# Recognition of a Myxococcia acyl carrier protein by a helical minibinder

A serine at the start of a helix is the hallmark of this site, being the residue on which acyl carrier proteins typically bear their phosphopantetheine arm. The target here is an acyl carrier protein from Myxococcia, and its partner is a 91-residue minibinder.

Target sequence: MSSTEELVPKVRAYVLSNFPVADPGAVTNSASLMELGIVDSTGLLEVFEWLRDEFSIEVADAEMVPDNFDSIASIAAYVGRKTAAG

Starting binder sequence: HSSSSDAGAARRRALRKEFAWYKMIHDLRGLKLVRAIQRYRRARRNGDSDDDVERAFDDIIESAVSLVRSPFDVIDVAEEMAEAEADADDN

Folding the sequences together gives this model.
């Protein structure tokens, strides 16, 4: 069972490994991935597919809001909520 | 000085971010539809089972509905932005 603390490093590793990051130091856990220019529509679709593959999560239309996905911390918190809900 | 608040400026910044977000989601939903159509066409070419082909087609419909709904989200935020701009005085 993953906690949010365990999820943050996993999400961070995924973001840094799969997206072009010019300055990893600028990618704090709370930084906006969209404003940093790291994630675009194609990239976000890849994130949703990763969540499906890695965590068996289906992202509903109503859940596609910035509070859920615009930072590493937000994604980790979202995954924690979805995996706990079962 | 107007009676506008710093909360108004913060709200307008948040709405601009949300607008950019929903434009990005609109583009994402378009990509999902294209990929759903490609998967359906591959399932047809590969001779996949009738059930698998039907499921792939249902994904097209679901993606199309999602895409059609996207402008409503964008419009909702745009209308909130217009209201926030109309309420705005000098900070």
């Amino acid at each position: 069972m993953s906690s949010t603390e365990e999820l943050v490093p996993k999400v961070r590793a995924y973001v840094l490994s799969n997206f072009p990051v010019a300055d990893p130091g600028a990618v704090t856990n709370s930084a906006s991935l969209m404003e940093l220019g790291i994630v675009d529509s194609t990239g976000l679709l890849e994130v949703f597919e990763w969540l499906r593959d890695e965590f068996s999560i289906e992202v509903a239309d109503a859940e596609m809001v910035p509070d859920n996905f615009d930072s590493i911390a937000s994604i980790a918190a979202y995954v924690g909520r979805k995996t706990a809900a079962g | 000085h107007s009676s506008s608040s710093d909360a108004g400026a913060a709200r307008r910044r948040a709405l601009r971010k949300e607008f950019a977000w929903y434009k990005m989601i609109h583009d994402l939903r378009g990509l999902k539809l294209v990929r759903a159509i490609q998967r359906y066409r591959r399932a047809r070419r590969n001779g996949d089972s009738d059930d698998d082909v039907e499921r792939a087609f249902d994904d097209i419909i679901e993606s199309a509905v999602s895409l059609v709904r996207s402008p409503f989200d964008v419009i909702d935020v745009a209308e909130e932005m217009a209201e926030a701009e109309a309420d705005a005085d000098d900070n």

The serine is the target's Ser41. Beside it lies a nonpolar surface that includes Met34, Leu44, Leu45 and Met64, bordered by the acidic Glu49, Asp61 and Asp70. The binder meets it mainly with its first helix.

Every structure here, and every verdict on whether binding rises, falls or holds, comes from computation rather than measurement. Each design makes substitutions in the current lead, initially the starting binder, and is compared with it.

## The nonpolar centre

The first design changes Trp21 to Met and Asp27 to Tyr, and predicted affinity decreases sharply. In the lead, Trp21 lies against the target's Met34, Leu44, Met64, Val65, Pro66, Phe69 and Asp70, and hydrogen-bonds to the Met64 backbone, whereas Asp27 only grazes the target's Ser41. The variant cannot be placed reliably. Losing the broad indole ring is the likelier cause, although the substitutions are not separated.

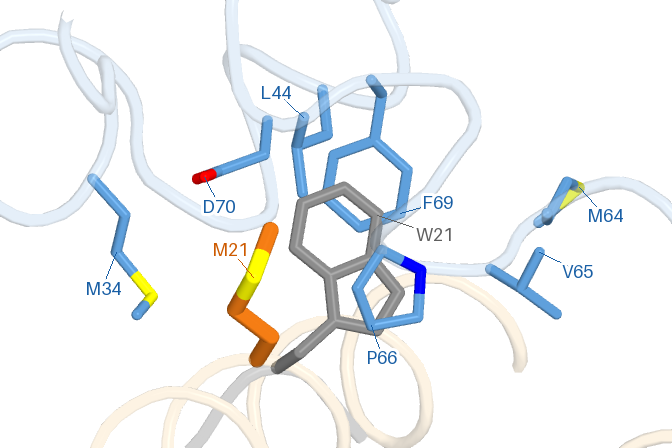
Trp21 to Met near the target's Met34, Met64 and Phe69, with the old side chain gray, the new one orange and target residues blue. The close-ups each come from a single predicted structure, whose polar contacts are dashed; the description keeps to bonds found in a majority of the models.

Ile25 to Asn is predicted to destabilize the complex severely. The isoleucine rests on the target's Met64, and with asparagine no dependable arrangement emerges. A polar amide is probably a poor partner for the methionine.

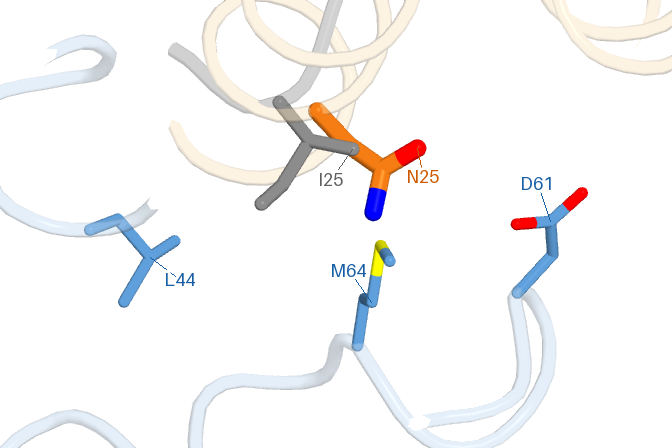
Ile25 to Asn beside the target's Leu44, Asp61 and Met64.

With Leu28 to Arg, predicted binding is greatly reduced. The leucine nestles among the target's Ser41, Leu44, Leu45 and Phe48, while the arginine design has no trustworthy binding geometry. A charge is presumably costly to bury here, even on an acidic target.

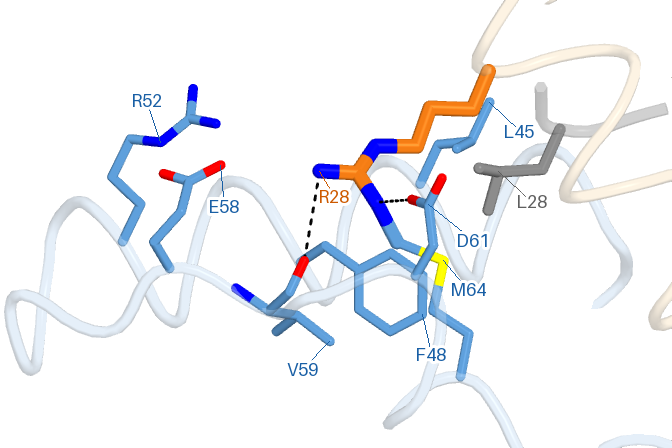
Leu28 to Arg with the target's Leu45, Phe48, Asp61 and Met64.

A design combining Met24 to Gly, Leu28 to Tyr, Lys32 to His and Arg35 to Ile underperforms badly in silico. In the lead, Met24 covers the target's Met34, Asp40 and Ser41, while Lys32 and Arg35 lean on its Leu45, and Arg35 pairs with its Glu49. These positions and Leu28 all change together, so the uncertain docking that results has no single identifiable cause.

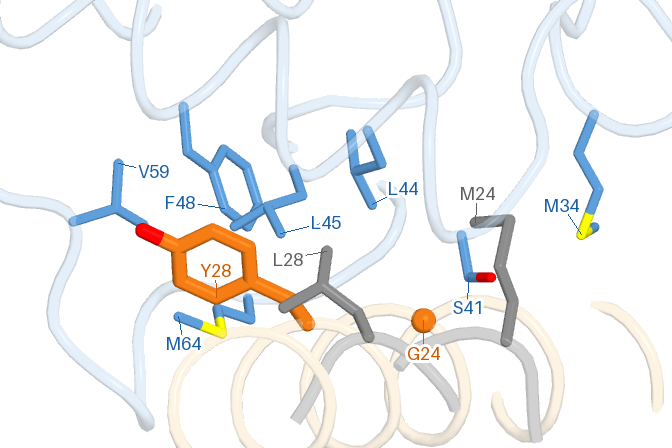
Leu28 to Tyr and Met24 to Gly, laid onto the earlier design's pose, near the target's Met34, Ser41, Leu45 and Phe48.

Leu28 to Asn with Ser66 to Thr is predicted to bind far more weakly. Ser66, on the binder's second helix, hydrogen-bonds to the target's Asp61 in the lead, but the variant's contacts cannot be read with confidence. Threonine keeps a hydroxyl, so suspicion falls mainly on the polar replacement for leucine.

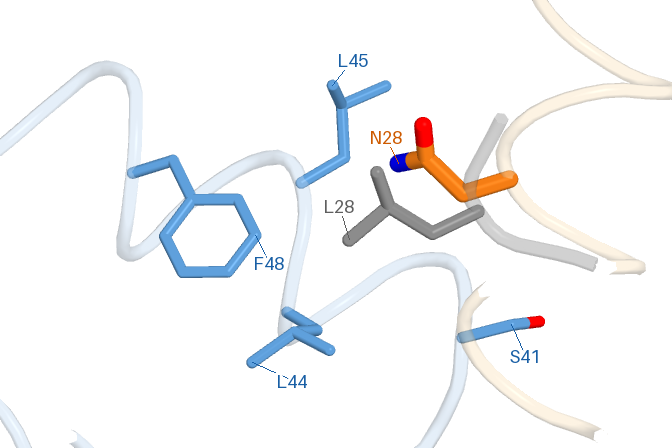
Leu28 to Asn among the target's Ser41, Leu44, Leu45 and Phe48.

## The rim from Met34 to Asp61

Lys17 to Tyr with Ala20 to Asp is predicted to stabilize the complex. The lysine touches the target's Met34 and forms a salt bridge with its Asp70. Tyrosine replaces that bridge with a hydrogen bond and spreads across Met34, Glu35, Pro66 and Asp70, while binder position 20 stays against Met34. The wider footprint plausibly explains the gain, though neither substitution is tested alone. This design becomes the current lead.

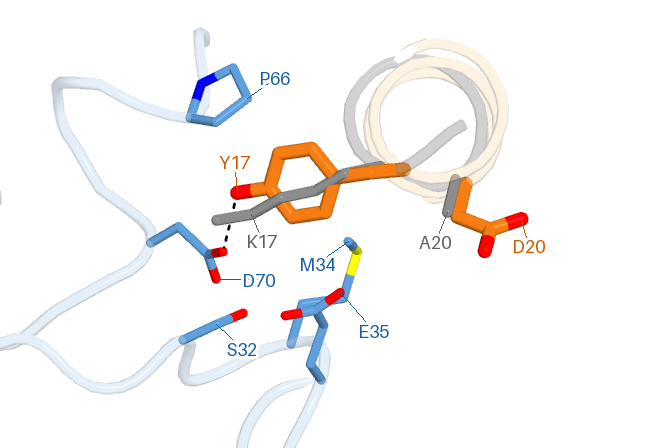
Lys17 to Tyr and Ala20 to Asp near the target's Met34, Glu35, Pro66 and Asp70.

Asp27 to Glu leaves predicted binding essentially unchanged. Either acid merely brushes the target's Ser41, so the extra length appears to add nothing. The lead keeps aspartate.

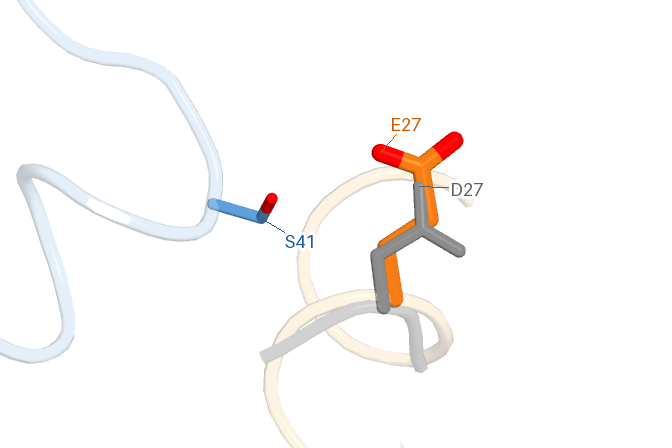
Asp27 to Glu beside the target's Ser41.

For Ile25 to Glu, predicted affinity decreases steeply. A carboxylate replaces the hydrocarbon against the target's Met64, and the binder no longer settles into a credible position. As with asparagine, polarity seems unwelcome, and the target's nearby Asp61 may add repulsion.

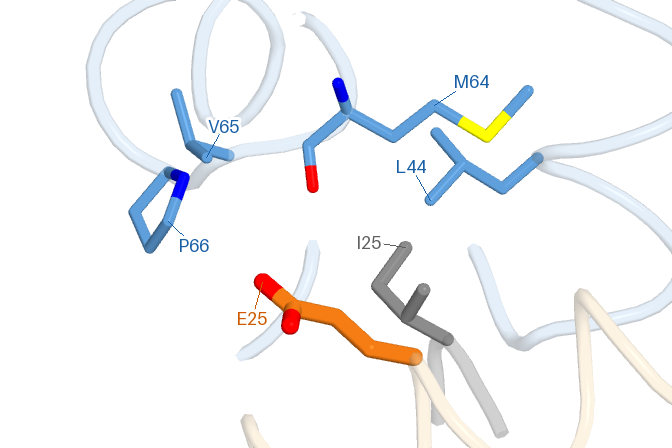
Ile25 to Glu with the target's Leu44, Met64, Val65 and Pro66.

Arg29 to Lys outperforms the current lead in silico. The arginine lies against the target's Asp61, forming a salt bridge and a hydrogen bond to its backbone. Lysine retains only the bridge, so the contacts do not explain the gain. Lys29 is carried forward.

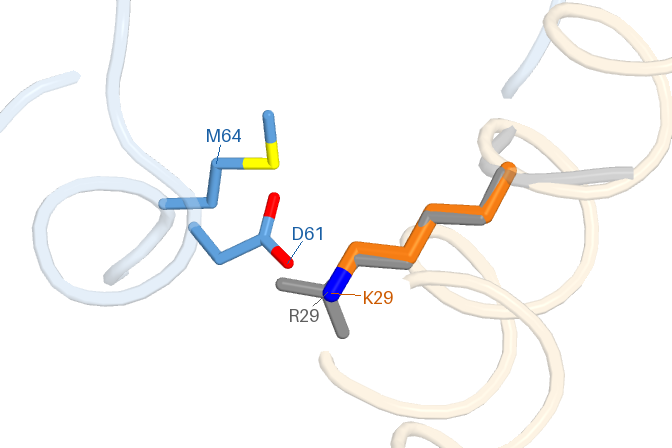
Arg29 to Lys near the target's Asp61 and Met64.

Together, Met24 to Val, Lys29 to Phe, Lys32 to Glu and Arg35 to Tyr are predicted to destabilize the complex heavily. The design gives up the charges that pair with the target's Asp61 and Glu49, adds an acid where lysine meets its Leu45, and shortens the side chain over its Ser41. No reliable complex results. Lost charge complementarity is a reasonable but unproven explanation.

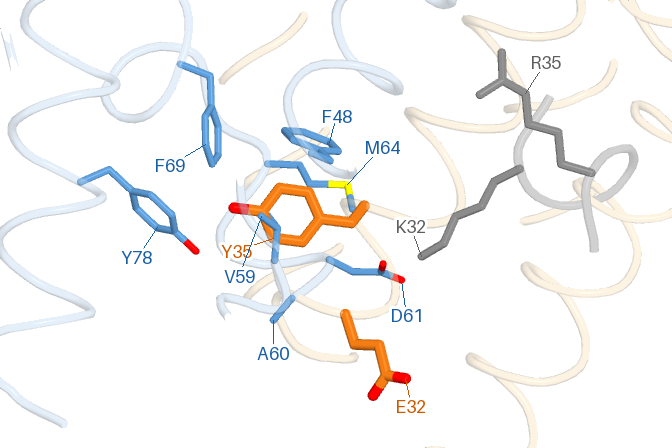
Arg35 to Tyr and Lys32 to Glu, laid onto the earlier design's pose, with the target's Phe48, Asp61 and Met64.

Tyr17 to Phe performs about as well as the lead in silico. The ring still covers the target's Met34, Glu35, Pro66 and Asp70, but the hydrogen bond disappears. Elsewhere, binder Met24 reaches the target's Val39, and binder Asp20 leaves its Met34. The ring evidently matters more than the hydroxyl. Tyrosine stays.

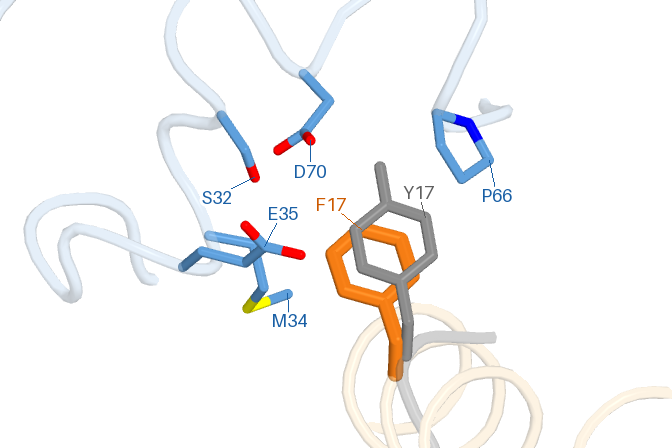
Tyr17 to Phe against the target's Met34, Glu35, Pro66 and Asp70.

Ile25 to Arg is predicted to bind much more weakly. Arginine keeps contact with the target's Met64 and even adds a hydrogen bond to its Asp61 backbone. Since asparagine and glutamate also fare poorly, the likely requirement is nonpolar character, for which the extra bond does not compensate.

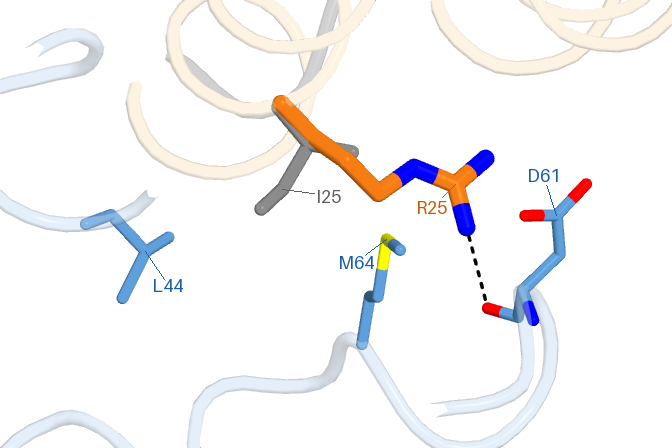
Ile25 to Arg near the target's Leu44, Asp61 and Met64.

## The binder's outer surface

Predicted binding is improved by combining Ala9 to Arg, Asp27 to Glu, Ala56 to Arg and Pro71 to Ala. Binder positions 9, 56 and 71 make no lasting target contact before or after, and Glu27, neutral in the earlier design, still only skims the target's Ser41. Binder Leu31 does gain contact with the target's Leu45. A steadier second helix or more positive charge facing an acidic partner could contribute, but no substitution can be singled out. All four enter the current lead.

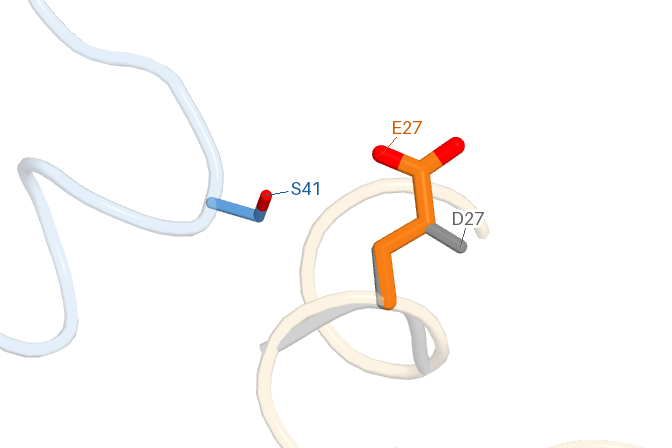
Asp27 to Glu next to the target's Ser41.

Phe19 to Tyr with Ala82 to Arg makes no appreciable difference to predicted affinity. Neither position engages the target in either form, and the result suggests that adding positive charge does not always help. Neither is kept.

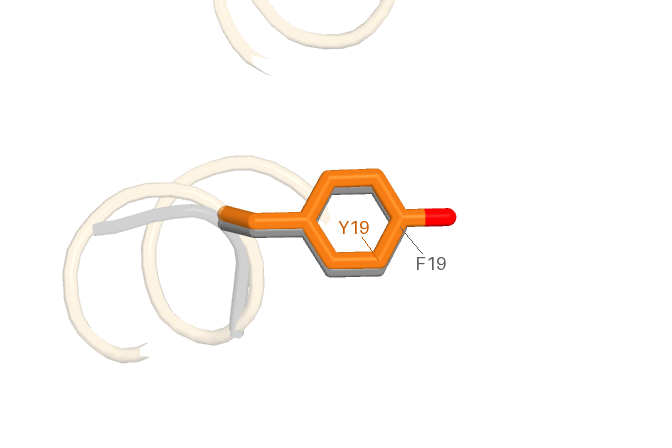
Phe19 to Tyr, with no target residue close enough to be drawn.

## Around Ser41 and its flanks

With Met24 to Trp, predicted affinity decreases greatly. Tryptophan keeps the methionine's contacts with the target's Met34, Asp40 and Ser41 and adds Val39 and Leu44. However, binder Trp21 loses the target's Leu44, and binder Leu31 loses its Leu45. The bulky ring seems to win its contacts by displacing its neighbours.

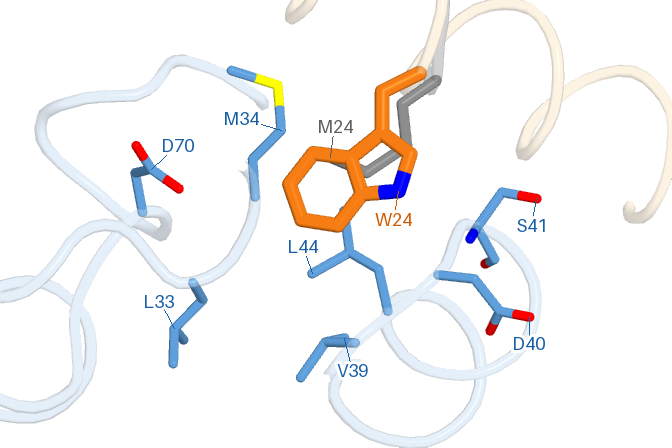
Met24 to Trp among the target's Met34, Val39, Asp40, Ser41 and Leu44.

Asp20 to Val with Glu27 to Thr underperforms in silico. Valine still meets the target's Met34, threonine sits more firmly on its Ser41, and the backbone of binder Met24 gains a hydrogen bond to that serine. These contacts do not account for the decline, though both new residues are β-branched and may strain the helix.

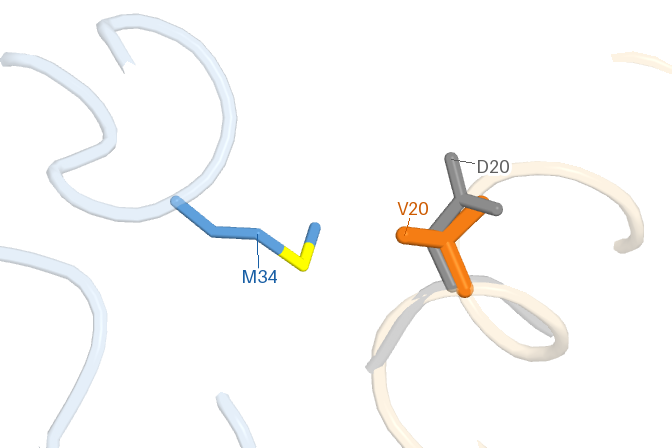
Asp20 to Val beside the target's Met34.

Predicted binding is drastically reduced by the combination of Tyr17 to Arg, Asp20 to Glu, Trp21 to Asp and Leu31 to Val. Both rings over the target's Met34 and Pro66 vanish, the side chain on its Ser41, Thr42 and Leu45 shrinks, and the binder's placement becomes uncertain. An aspartate in the tryptophan's largely nonpolar seat is the chief suspect, though not an isolated one.

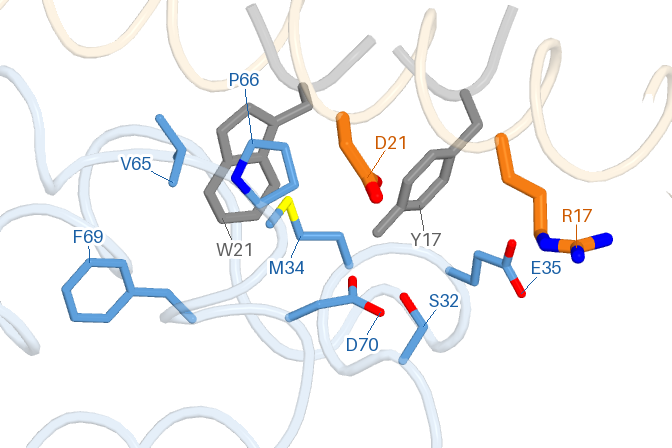
Trp21 to Asp and Tyr17 to Arg near the target's Met34, Pro66, Phe69 and Asp70.

Lys32 to Met leaves predicted affinity about level. Both side chains lie along the target's Leu45, suggesting that lysine serves here through its hydrocarbon stem more than its charge. The lead retains lysine.

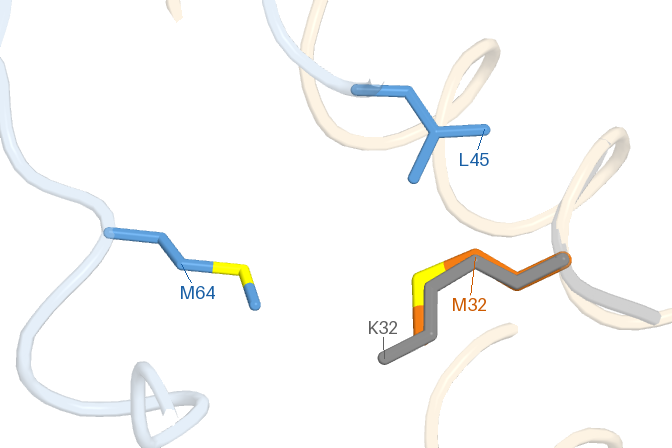
Lys32 to Met with the target's Leu45 and Met64.

Lys29 to Arg is predicted to bind more weakly. Arginine preserves the salt bridge and lies closer against the target's Asp61, but binder Ile25 loses the target's Met64 and binder Leu31 loses its Leu45. The larger head group may shift the helix slightly, and the preference for lysine matches the earlier comparison.

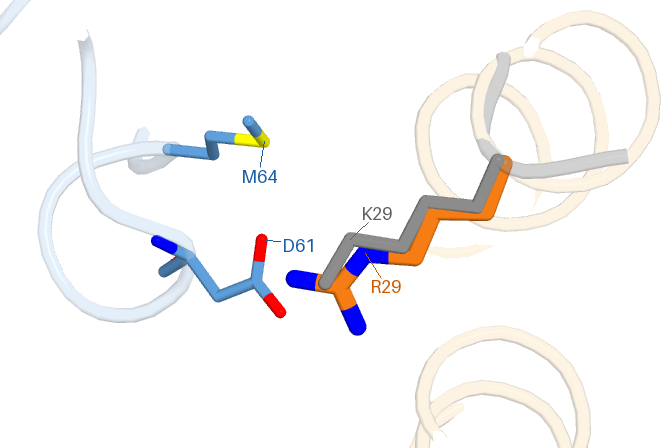
Lys29 to Arg beside the target's Asp61 and Met64.

## The assembled interface

The best design overall carries Ala9 to Arg, Lys17 to Tyr, Ala20 to Asp, Asp27 to Glu, Arg29 to Lys, Ala56 to Arg and Pro71 to Ala. It far outperforms the starting binder in silico, and its interface is modelled with confidence.

Final binder sequence: HSSSSDAGRARRRALRYEFDWYKMIHELKGLKLVRAIQRYRRARRNGDSDDDVERRFDDIIESAVSLVRSAFDVIDVAEEMAEAEADADDN

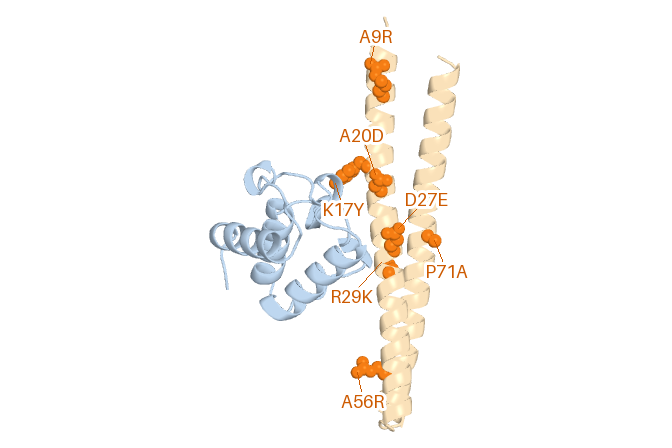
The final complex, with the target pale blue, the binder pale orange and side chains that differ from the start shown as orange spheres.

The predictions favor a nonpolar stripe along the binder's first helix: Trp21 across the target's Met34, Met64 and Phe69, Ile25 on its Met64, Leu28 against its Leu44 and Phe48, and Leu31 by its Ser41 and Leu45. Binder position 24 prefers flexible methionine to tryptophan, position 17 takes tyrosine or phenylalanine, and position 32 accepts lysine or methionine.

At the acidic rim, the predictions favor lysine over arginine at binder position 29, opposite the target's Asp61. The binder's Arg35 and Ser66 also pair with the target's Glu49 and Asp61, though neither is tested alone. The changes to avoid are polar or charged side chains at binder positions 25 and 28, probably any loss of Trp21, and added bulk that gains contacts at the expense of the nonpolar stripe.